Q: How can a small helical protein hold a surface that is greasy in the middle and dotted with charge around it? The target is a DUF1259 domain-containing protein from Bacteria, and the binder is a 94-residue minibinder. Every structure and every binding outcome discussed here is computed; none has been measured.
Target sequence: MGISHAINFQAIGPNVATTGDFVLPSSEVNPVASTLKINNIAATAIHNHMLSESPRLFFMHFWAVGRPEPIVKIFKSVLDFAK
Starting binder sequence: SIQQAFARNAVGYIKTLLERIRAGEGDSTASSALLFMEVIIDYRIKNLEVYKQLLELAKEILKYVKSPELKRRYRKARKELRELIREAEAELAQ

A: The target offers nonpolar side chains, among them Phe9, Phe22, Val72, Phe75 and Leu79, with the charged Glu69, Lys76, Asp80 and Lys83 nearby. A binder has to cover the first group without leaving the second poorly matched. The starting binder is modelled with two helices on the site. Helix 1 contributes Ile2, Gln3, Phe6, Asn9, Tyr13 and Arg20; helix 2 contributes Leu35, Phe36, Val39 and Tyr43. This design is the first running best.

Q: Are F36K and Y43Q together expected to increase the affinity of the binder for the target?

A: No; a large decrease is expected. In the running best, the binder's Phe36 lies against the target's Phe9 and Val72, while Tyr43 contacts Lys76, Leu79 and Asp80 and hydrogen-bonds to Asp80 and the Lys76 backbone. With both mutations, the model settles on no trustworthy docking, so there are no new contacts to read. A likely reason is that Lys36 would bring a charge to a nonpolar spot, though Y43Q may share the blame. The starting design stays the running best.

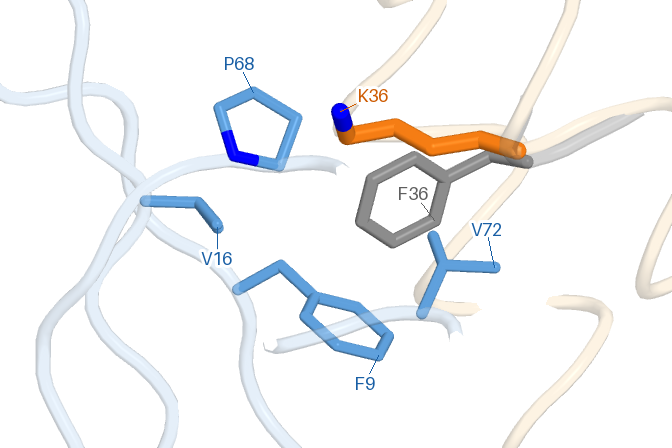
F36K, with the old side chain in gray, the new one in orange and target residues Phe9, Val16, Pro68 and Val72 in blue, laid onto the earlier design's pose. Dashes in these pictures mark polar contacts in a single prediction; the text follows the consensus of the predictions, so the two can differ.

Q: Predict the outcome of S1L and L35W on complex formation with the target.

A: Complex formation is predicted to be disfavoured. Position 1, in the loop before helix 1, goes from a marginal touch on the target's His5 to a real contact with it. On helix 2, Trp35 meets the same Pro68 and Glu69 that Leu35 did. Nothing is visibly lost, so the contacts don't explain the decline, and neither mutation can be singled out. The running best is unchanged.

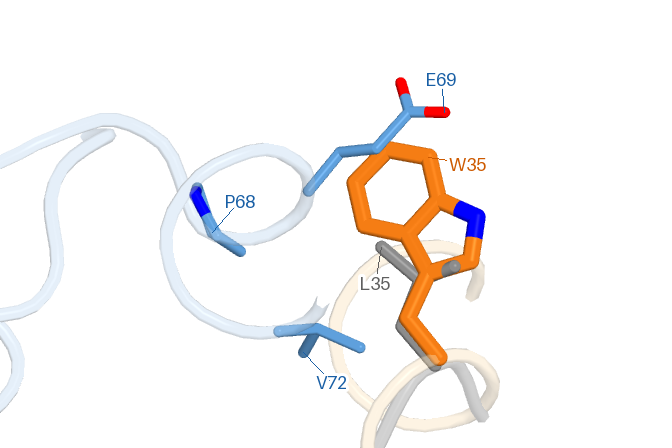
L35W beside target residues Pro68, Glu69 and Val72.

Q: Consider R20T with Y43I. Does the pair raise, lower, or preserve binding to the target?

A: It is predicted to preserve it. Arg20, on helix 1, hydrogen-bonds to the backbone of the target's Gly13; Thr20 has no lasting contact. Ile43 still touches Lys76 and Leu79 but gives up Tyr43's contact with Asp80 and both of its hydrogen bonds. Asn9 also loses its hydrogen bond to the Ile7 backbone, while Gln3 gains one to the Leu79 backbone. These polar links therefore look dispensable in the model, perhaps because the nonpolar contacts carry more of the binding. The variant is not carried forward.

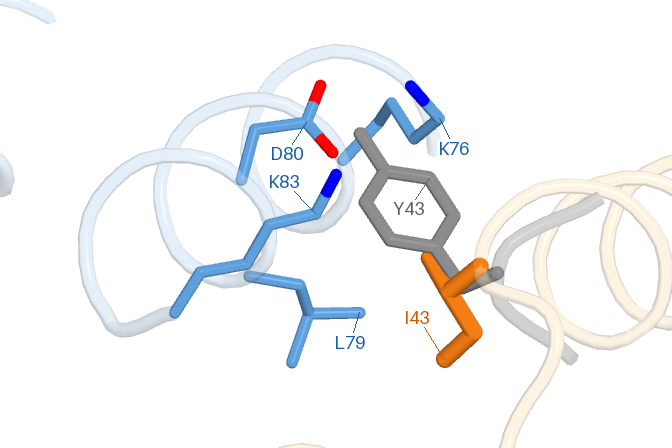
Y43I beside target residues Lys76, Leu79, Asp80 and Lys83.

Q: If you tried I2L and N9Y in the binder, what outcome for binding would you anticipate?

A: Essentially no change, by prediction. Near the start of helix 1, Ile2 touches the target's His5, Phe22, Val78 and Leu79. Leu2 keeps all of these but Val78, adds Ala82, and its backbone hydrogen-bonds to His5. Tyr9 gives up Asn9's hydrogen bond to the Ile7 backbone but keeps Ile7 and Phe9 and reaches Ala6. One nonpolar residue replaces another at position 2, which fits the level result. The running best stays as it was.

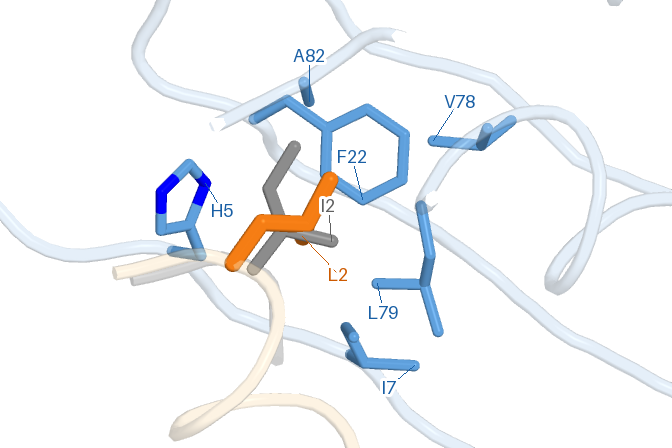
I2L beside target residues His5, Ile7, Phe22, Val78, Leu79 and Ala82.

Q: How should the Q3F, F6K variant be ranked against the running best in binding the target?

A: Far below it, according to the prediction. Both positions are on helix 1: Gln3 rests on the target's Leu79, and Phe6 on Phe9 and Phe75. The variant yields no docking that can be relied on. Lys6 would set a positive charge against two aromatic rings' worth of nonpolar surface, a plausible cause, but the effect of Phe3 is not separated from it. The starting design remains the reference.

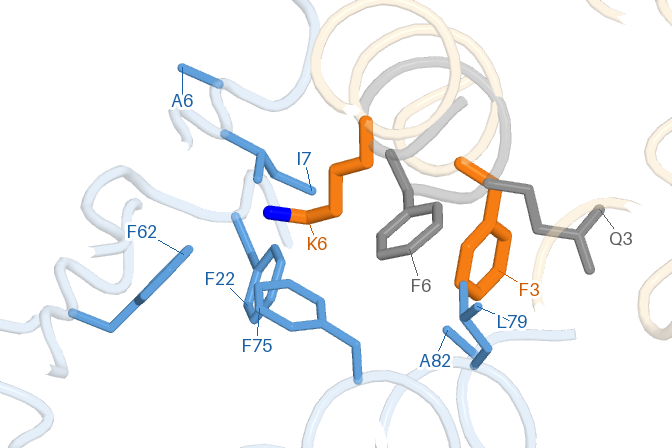
Q3F and F6K, laid onto the earlier design's pose, with target residues Ala6, Ile7, Phe22, Phe62, Phe75, Leu79 and Ala82.

Q: If we make F6L and N9S, do we lose affinity?

A: No, affinity is predicted to be kept. Leu6 holds on to Phe6's contacts with the target's Phe9 and Phe75 and adds Leu79. Ser9 still touches Ile7 and Phe9 but lacks Asn9's hydrogen bond to the Ile7 backbone. The simplest inference is that position 6 needs nonpolar bulk more than an aromatic ring. Neither mutation is carried forward.

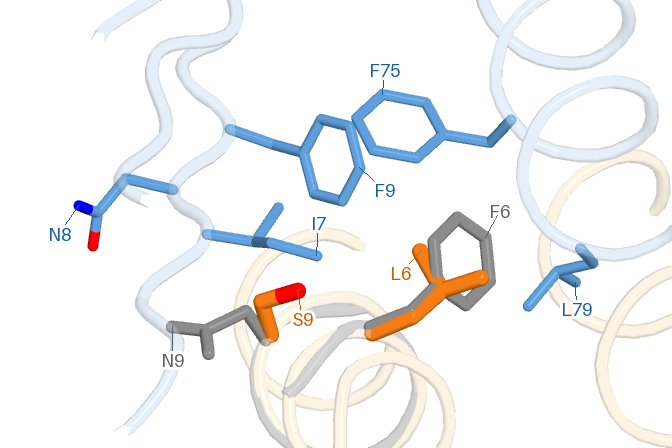
F6L and N9S beside target residues Ile7, Asn8, Phe9, Phe75 and Leu79.

Q: Are F6V and R20Q expected to increase the affinity of the binder for the target?

A: No; a decrease is expected. Val6 still reaches the target's Phe75 but no longer Phe9, as its side chain is shorter than that of Phe. Gln20 loses Arg20's hydrogen bond to the Gly13 backbone and only grazes Ala11. Since that hydrogen bond also disappears in the level R20T, Y43I variant, the smaller side chain at position 6 is the likelier cause, though not a proven one. The running best stands.

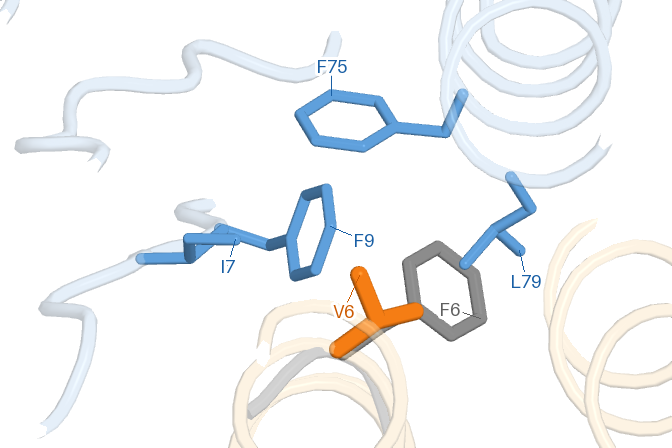
F6V beside target residues Ile7, Phe9, Phe75 and Leu79.

Q: Predict the outcome of F6Q and V39I on complex formation with the target.

A: Complex formation is predicted to be strongly disfavoured. Phe6 has its contacts with the target's Phe9 and Phe75, and Val39, on helix 2, sits against Lys76. With the mutations, the predicted placement of the binder is too uncertain to interpret. Gln6 would offer a polar amide to a nonpolar surface, which may be the problem; V39I is a milder change, but it is not tested alone. The running best is kept.

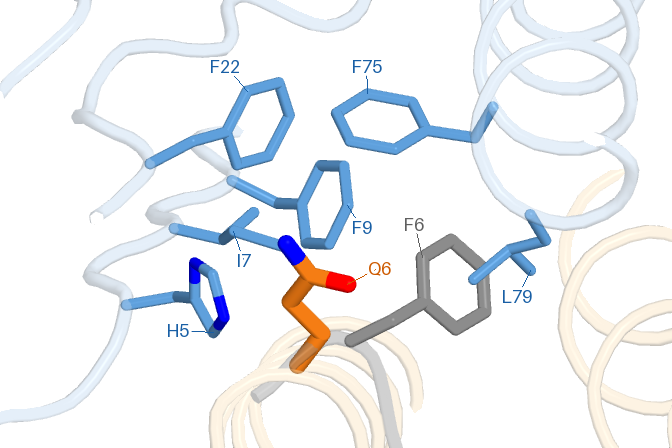
F6Q, laid onto the earlier design's pose, with target residues His5, Ile7, Phe9, Phe22, Phe75 and Leu79.

Q: Consider Y13I with L35Y. Does the pair raise, lower, or preserve binding to the target?

A: Binding is predicted to be preserved. On helix 1, Tyr13 touches the target's Phe9, Gln10, Ala11 and Val16; Ile13 keeps only Phe9 and Val16. On helix 2, Tyr35 keeps Leu35's contacts with Pro68 and Glu69, adds Val72 and hydrogen-bonds to Glu69. Gains at 35 may offset losses at 13, or both positions may simply tolerate the change. The variant does not replace the running best.

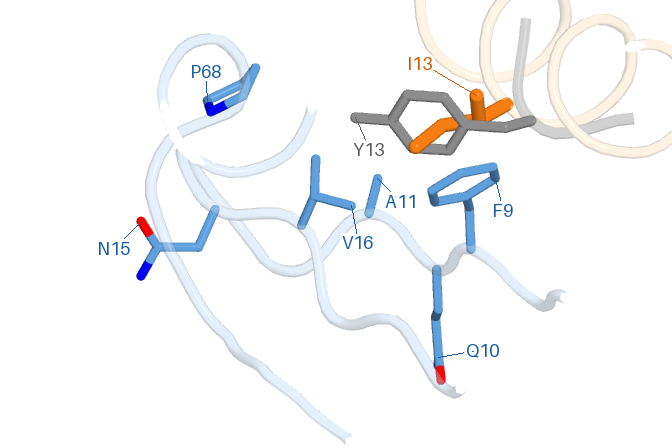
Y13I beside target residues Phe9, Gln10, Ala11, Asn15, Val16 and Pro68.

Q: If you tried A5E and F36H in the binder, what outcome for binding would you anticipate?

A: A decline, by prediction. Ala5, on helix 1, touches the target's Ile7. Glu5 also reaches His5 and Ala6 and hydrogen-bonds to the Ile7 backbone. His36 keeps Phe36's contacts with Phe9 and Val72. The contact list alone would not foretell a loss; one possible reason is that histidine is more polar than phenylalanine and suits those nonpolar neighbours less. The blame can't be assigned, and the starting design is still the running best.

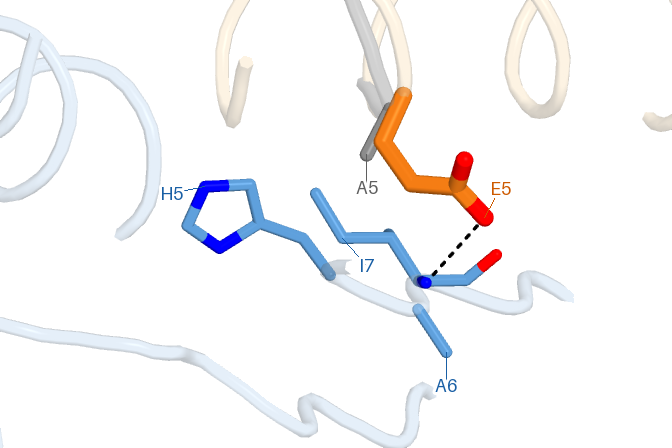
A5E beside target residues His5, Ala6 and Ile7.

Q: How should the Y13N, L35M variant be ranked against the running best in binding the target?

A: Below it, the model predicts. Asn13 keeps only Phe9 of the four target residues that Tyr13 touches, losing Gln10, Ala11 and Val16. Met35 has the same partners as Leu35, Pro68 and Glu69. The shrinkage at position 13, to a small polar side chain, is the more visible loss, although L35M can't be cleared. Neither mutation is kept.

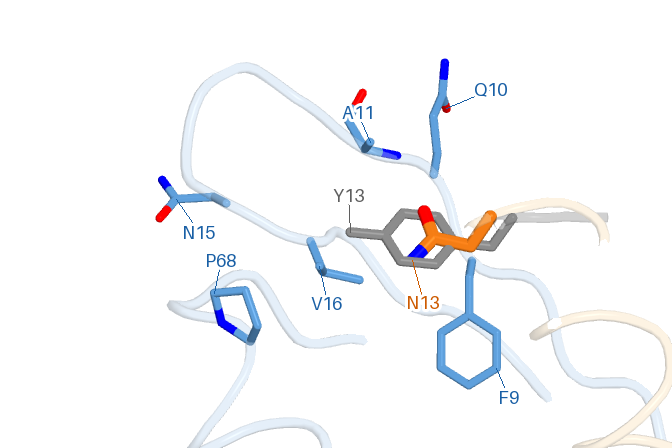
Y13N beside target residues Phe9, Gln10, Ala11, Asn15, Val16 and Pro68.

Q: If we make I2H and N9G, do we lose affinity?

A: No, we are predicted to gain it. His2 gives up Ile2's contacts with the target's His5, Val78 and Leu79, but keeps Phe22, adds Val23 and hydrogen-bonds to the Val23 backbone. Gly9 has no side chain to hydrogen-bond to the Ile7 backbone and only skims Ile7 and Phe9. The new polar link from His2 is a reasonable explanation, but the two mutations come together. Both are carried forward, and this variant becomes the running best.

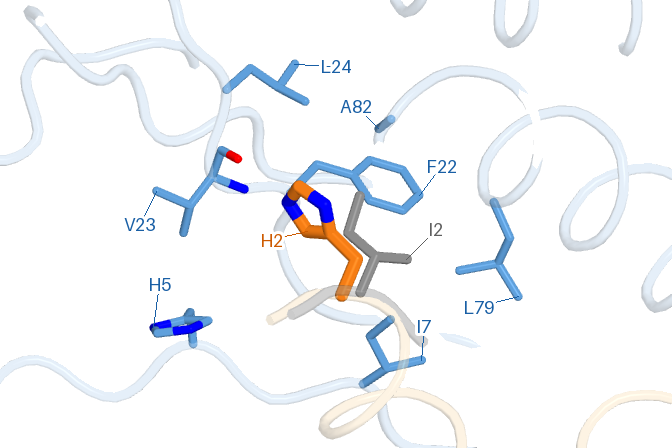
I2H beside target residues His5, Ile7, Phe22, Val23, Leu24, Leu79 and Ala82.

Q: Starting now from the design with His2 and Gly9, are Q3R and V39E expected to increase the affinity of the binder for the target?

A: Yes, an increase is expected. Gln3 has only a marginal touch on the target's Leu79 here; Arg3 contacts it firmly and forms a salt bridge with Asp80, despite having the like-charged Lys83 close by. On helix 2, Glu39 keeps Val39's contact with Lys76, turns it into a salt bridge and adds Val72. Tyr43 loses its contact and hydrogen bond at Lys76. Pairing opposite charges on both helices is the likely reason, with the two shares unseparated. Both mutations join His2 and Gly9 in the new running best.

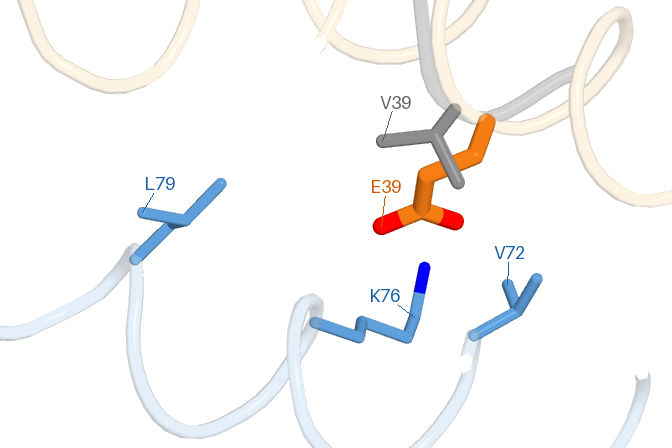
V39E beside target residues Val72, Lys76 and Leu79.

Q: Predict the outcome of R3K and F36L on complex formation with the target.

A: Complex formation is predicted to be strongly disfavoured. Lys3 keeps the contact with the target's Leu79 but loses Arg3's salt bridge with Asp80, even though its charge is the same. Phe36 now touches Phe9, Val16, Pro68 and Val72, and Leu36 retains only Val72. The smaller, non-aromatic side chain probably covers too little of this pocket, but the lost salt bridge may contribute. The running best keeps Arg3 and Phe36.

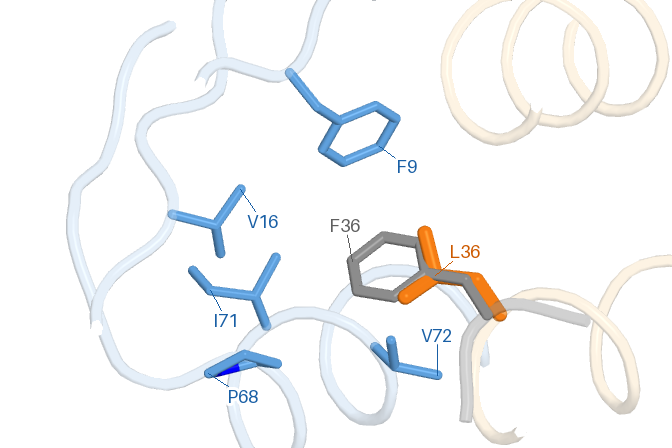
F36L beside target residues Phe9, Val16, Pro68, Ile71 and Val72.

Q: Consider S1H with H2T. Does the pair raise, lower, or preserve binding to the target?

A: It is predicted to lower it, by a large margin. His1 does no more than brush Lys83. In the running best, His2 contacts the target's His5, Phe22, Val23, Ala82 and Lys83, with hydrogen bonds to the backbones of Val23 and Lys83. Thr2 keeps just Phe22 and Ala82, and neither hydrogen bond. Arg3 also trades its salt bridge with Asp80 for hydrogen bonds to the backbones of Leu79 and Ala82. The smaller Thr2 plausibly gives up too much, and His2 stays.

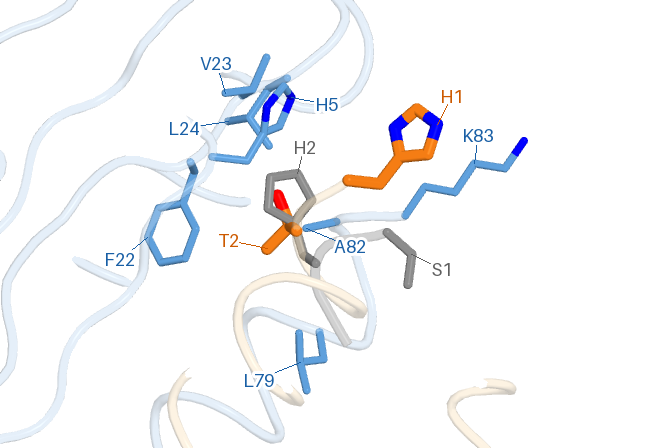
S1H and H2T beside target residues His5, Phe22, Val23, Leu24, Leu79, Ala82 and Lys83.

Q: If you tried L17R and E39K in the binder, what outcome for binding would you anticipate?

A: A large decline, by prediction. Lys39 still touches the target's Val72, but the salt bridge between Glu39 and Lys76 is gone. On helix 1, Arg17 makes more of Ala11 than Leu17 did, while Arg20 loses its hydrogen bond to the Gly13 backbone. Placing a positive charge near Lys76 instead of a negative one is the likeliest cause, though L17R may add to it. The running best is unchanged.

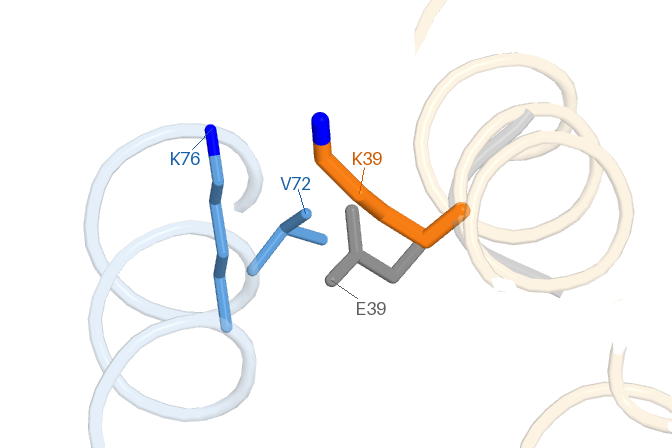
E39K beside target residues Val72 and Lys76.

Q: How should the L35F, D42N variant be ranked against the running best in binding the target?

A: Level with it, as far as the model can tell. Phe35 keeps Leu35's contact with the target's Glu69 but loses Pro68. Asp42, also on helix 2, has only a marginal touch on Lys76, and Asn42 has no lasting one. Swapping one large nonpolar side chain for another at position 35 seems to cost little. The variant is not carried forward.

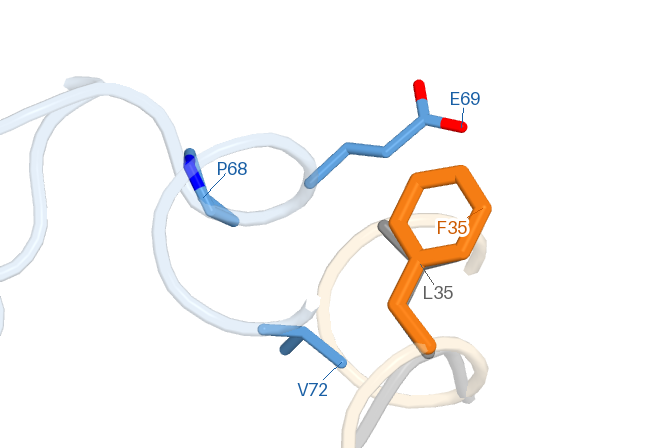
L35F beside target residues Pro68, Glu69 and Val72.

Q: If we make A10V and Y13N, do we lose affinity?

A: Yes, affinity is predicted to fall sharply. Ala10 only just meets the target's Phe9, whereas Tyr13 contacts Phe9, Gln10, Ala11 and Val16. The model finds no dependable position for the mutated binder. Asn13 is again a small polar side chain where a large one had been, which may explain part of the fall; the extra bulk of Val10 can't be ruled out. The running best keeps Ala10 and Tyr13.

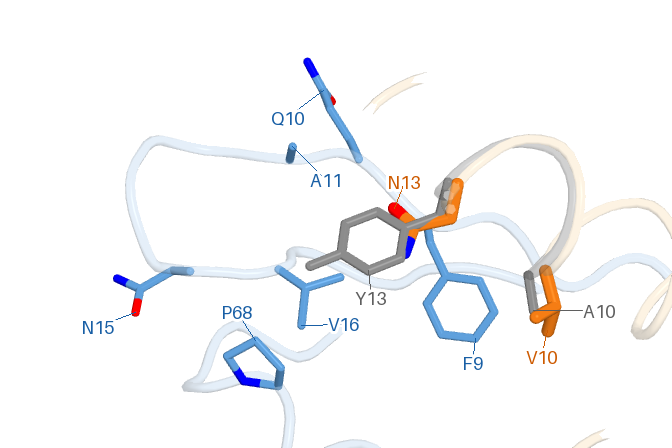
A10V and Y13N, laid onto the earlier design's pose, with target residues Phe9, Gln10, Ala11, Asn15, Val16 and Pro68.

Q: Are R20Y and F36L expected to increase the affinity of the binder for the target?

A: No; a large decrease is expected. Arg20 hydrogen-bonds to the backbone of the target's Gly13, and Phe36 covers Phe9, Val16, Pro68 and Val72. Once both are mutated, the predicted complex is too unsure to show what replaces those contacts. Less nonpolar cover from Leu36 is a fair suspicion, but the part played by Tyr20 is unknown. The running best holds.

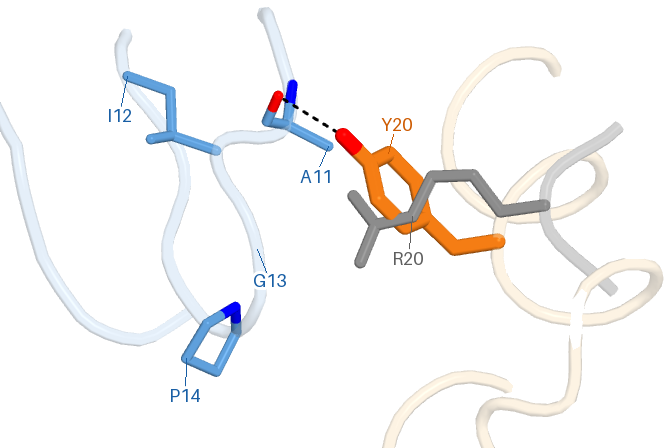
R20Y beside target residues Ala11, Ile12, Gly13 and Pro14.

Q: Which design is the overall best, and how does it differ from the start?

A: It is the one carrying I2H, Q3R, N9G and V39E, predicted to bind far better than the starting design. Whether it binds in reality is unknown.
Final binder sequence: SHRQAFARGAVGYIKTLLERIRAGEGDSTASSALLFMEEIIDYRIKNLEVYKQLLELAKEILKYVKSPELKRRYRKARKELRELIREAEAELAQ

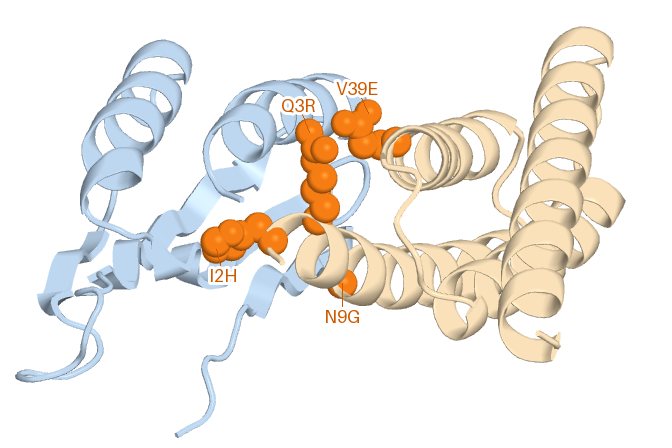
The whole final complex, with the target in pale blue, the binder in pale orange and the side chains that differ from the start as orange spheres.

Q: What, then, does this target want from a binder?

A: The predictions favor nonpolar bulk at the centre and matched charge around it. Position 36 favors Phe, facing Phe9, Val16, Pro68 and Val72: Lys, His and Leu there all appear in variants that decline, though always with a second mutation. Position 6 favors Phe or Leu against Phe9 and Phe75, while Val, Gln and Lys appear only in declining variants. Position 13 accepts Tyr or Ile, but both variants with Asn fall.

At the edge, position 2 favors His, which can hydrogen-bond to the Val23 backbone; Ile and Leu rank level with each other, and Thr comes with a large loss. Arg3 and Glu39, facing Asp80 and Lys76, arrive together in an improved variant, and replacing either with Lys accompanies a large loss.

Other positions are more forgiving or less clear. Position 35 takes Leu, Tyr or Phe, with Trp and Met unresolved. Position 9 tolerates Tyr and Ser, and Gly is part of an improved variant. The hydrogen bonds of Arg20 and Tyr43 look expendable, since R20T and Y43I together change nothing. What to avoid, on these predictions, is a polar or charged side chain against the Phe9 and Phe75 surface, a small polar one at position 13, and a positive charge beside Lys76.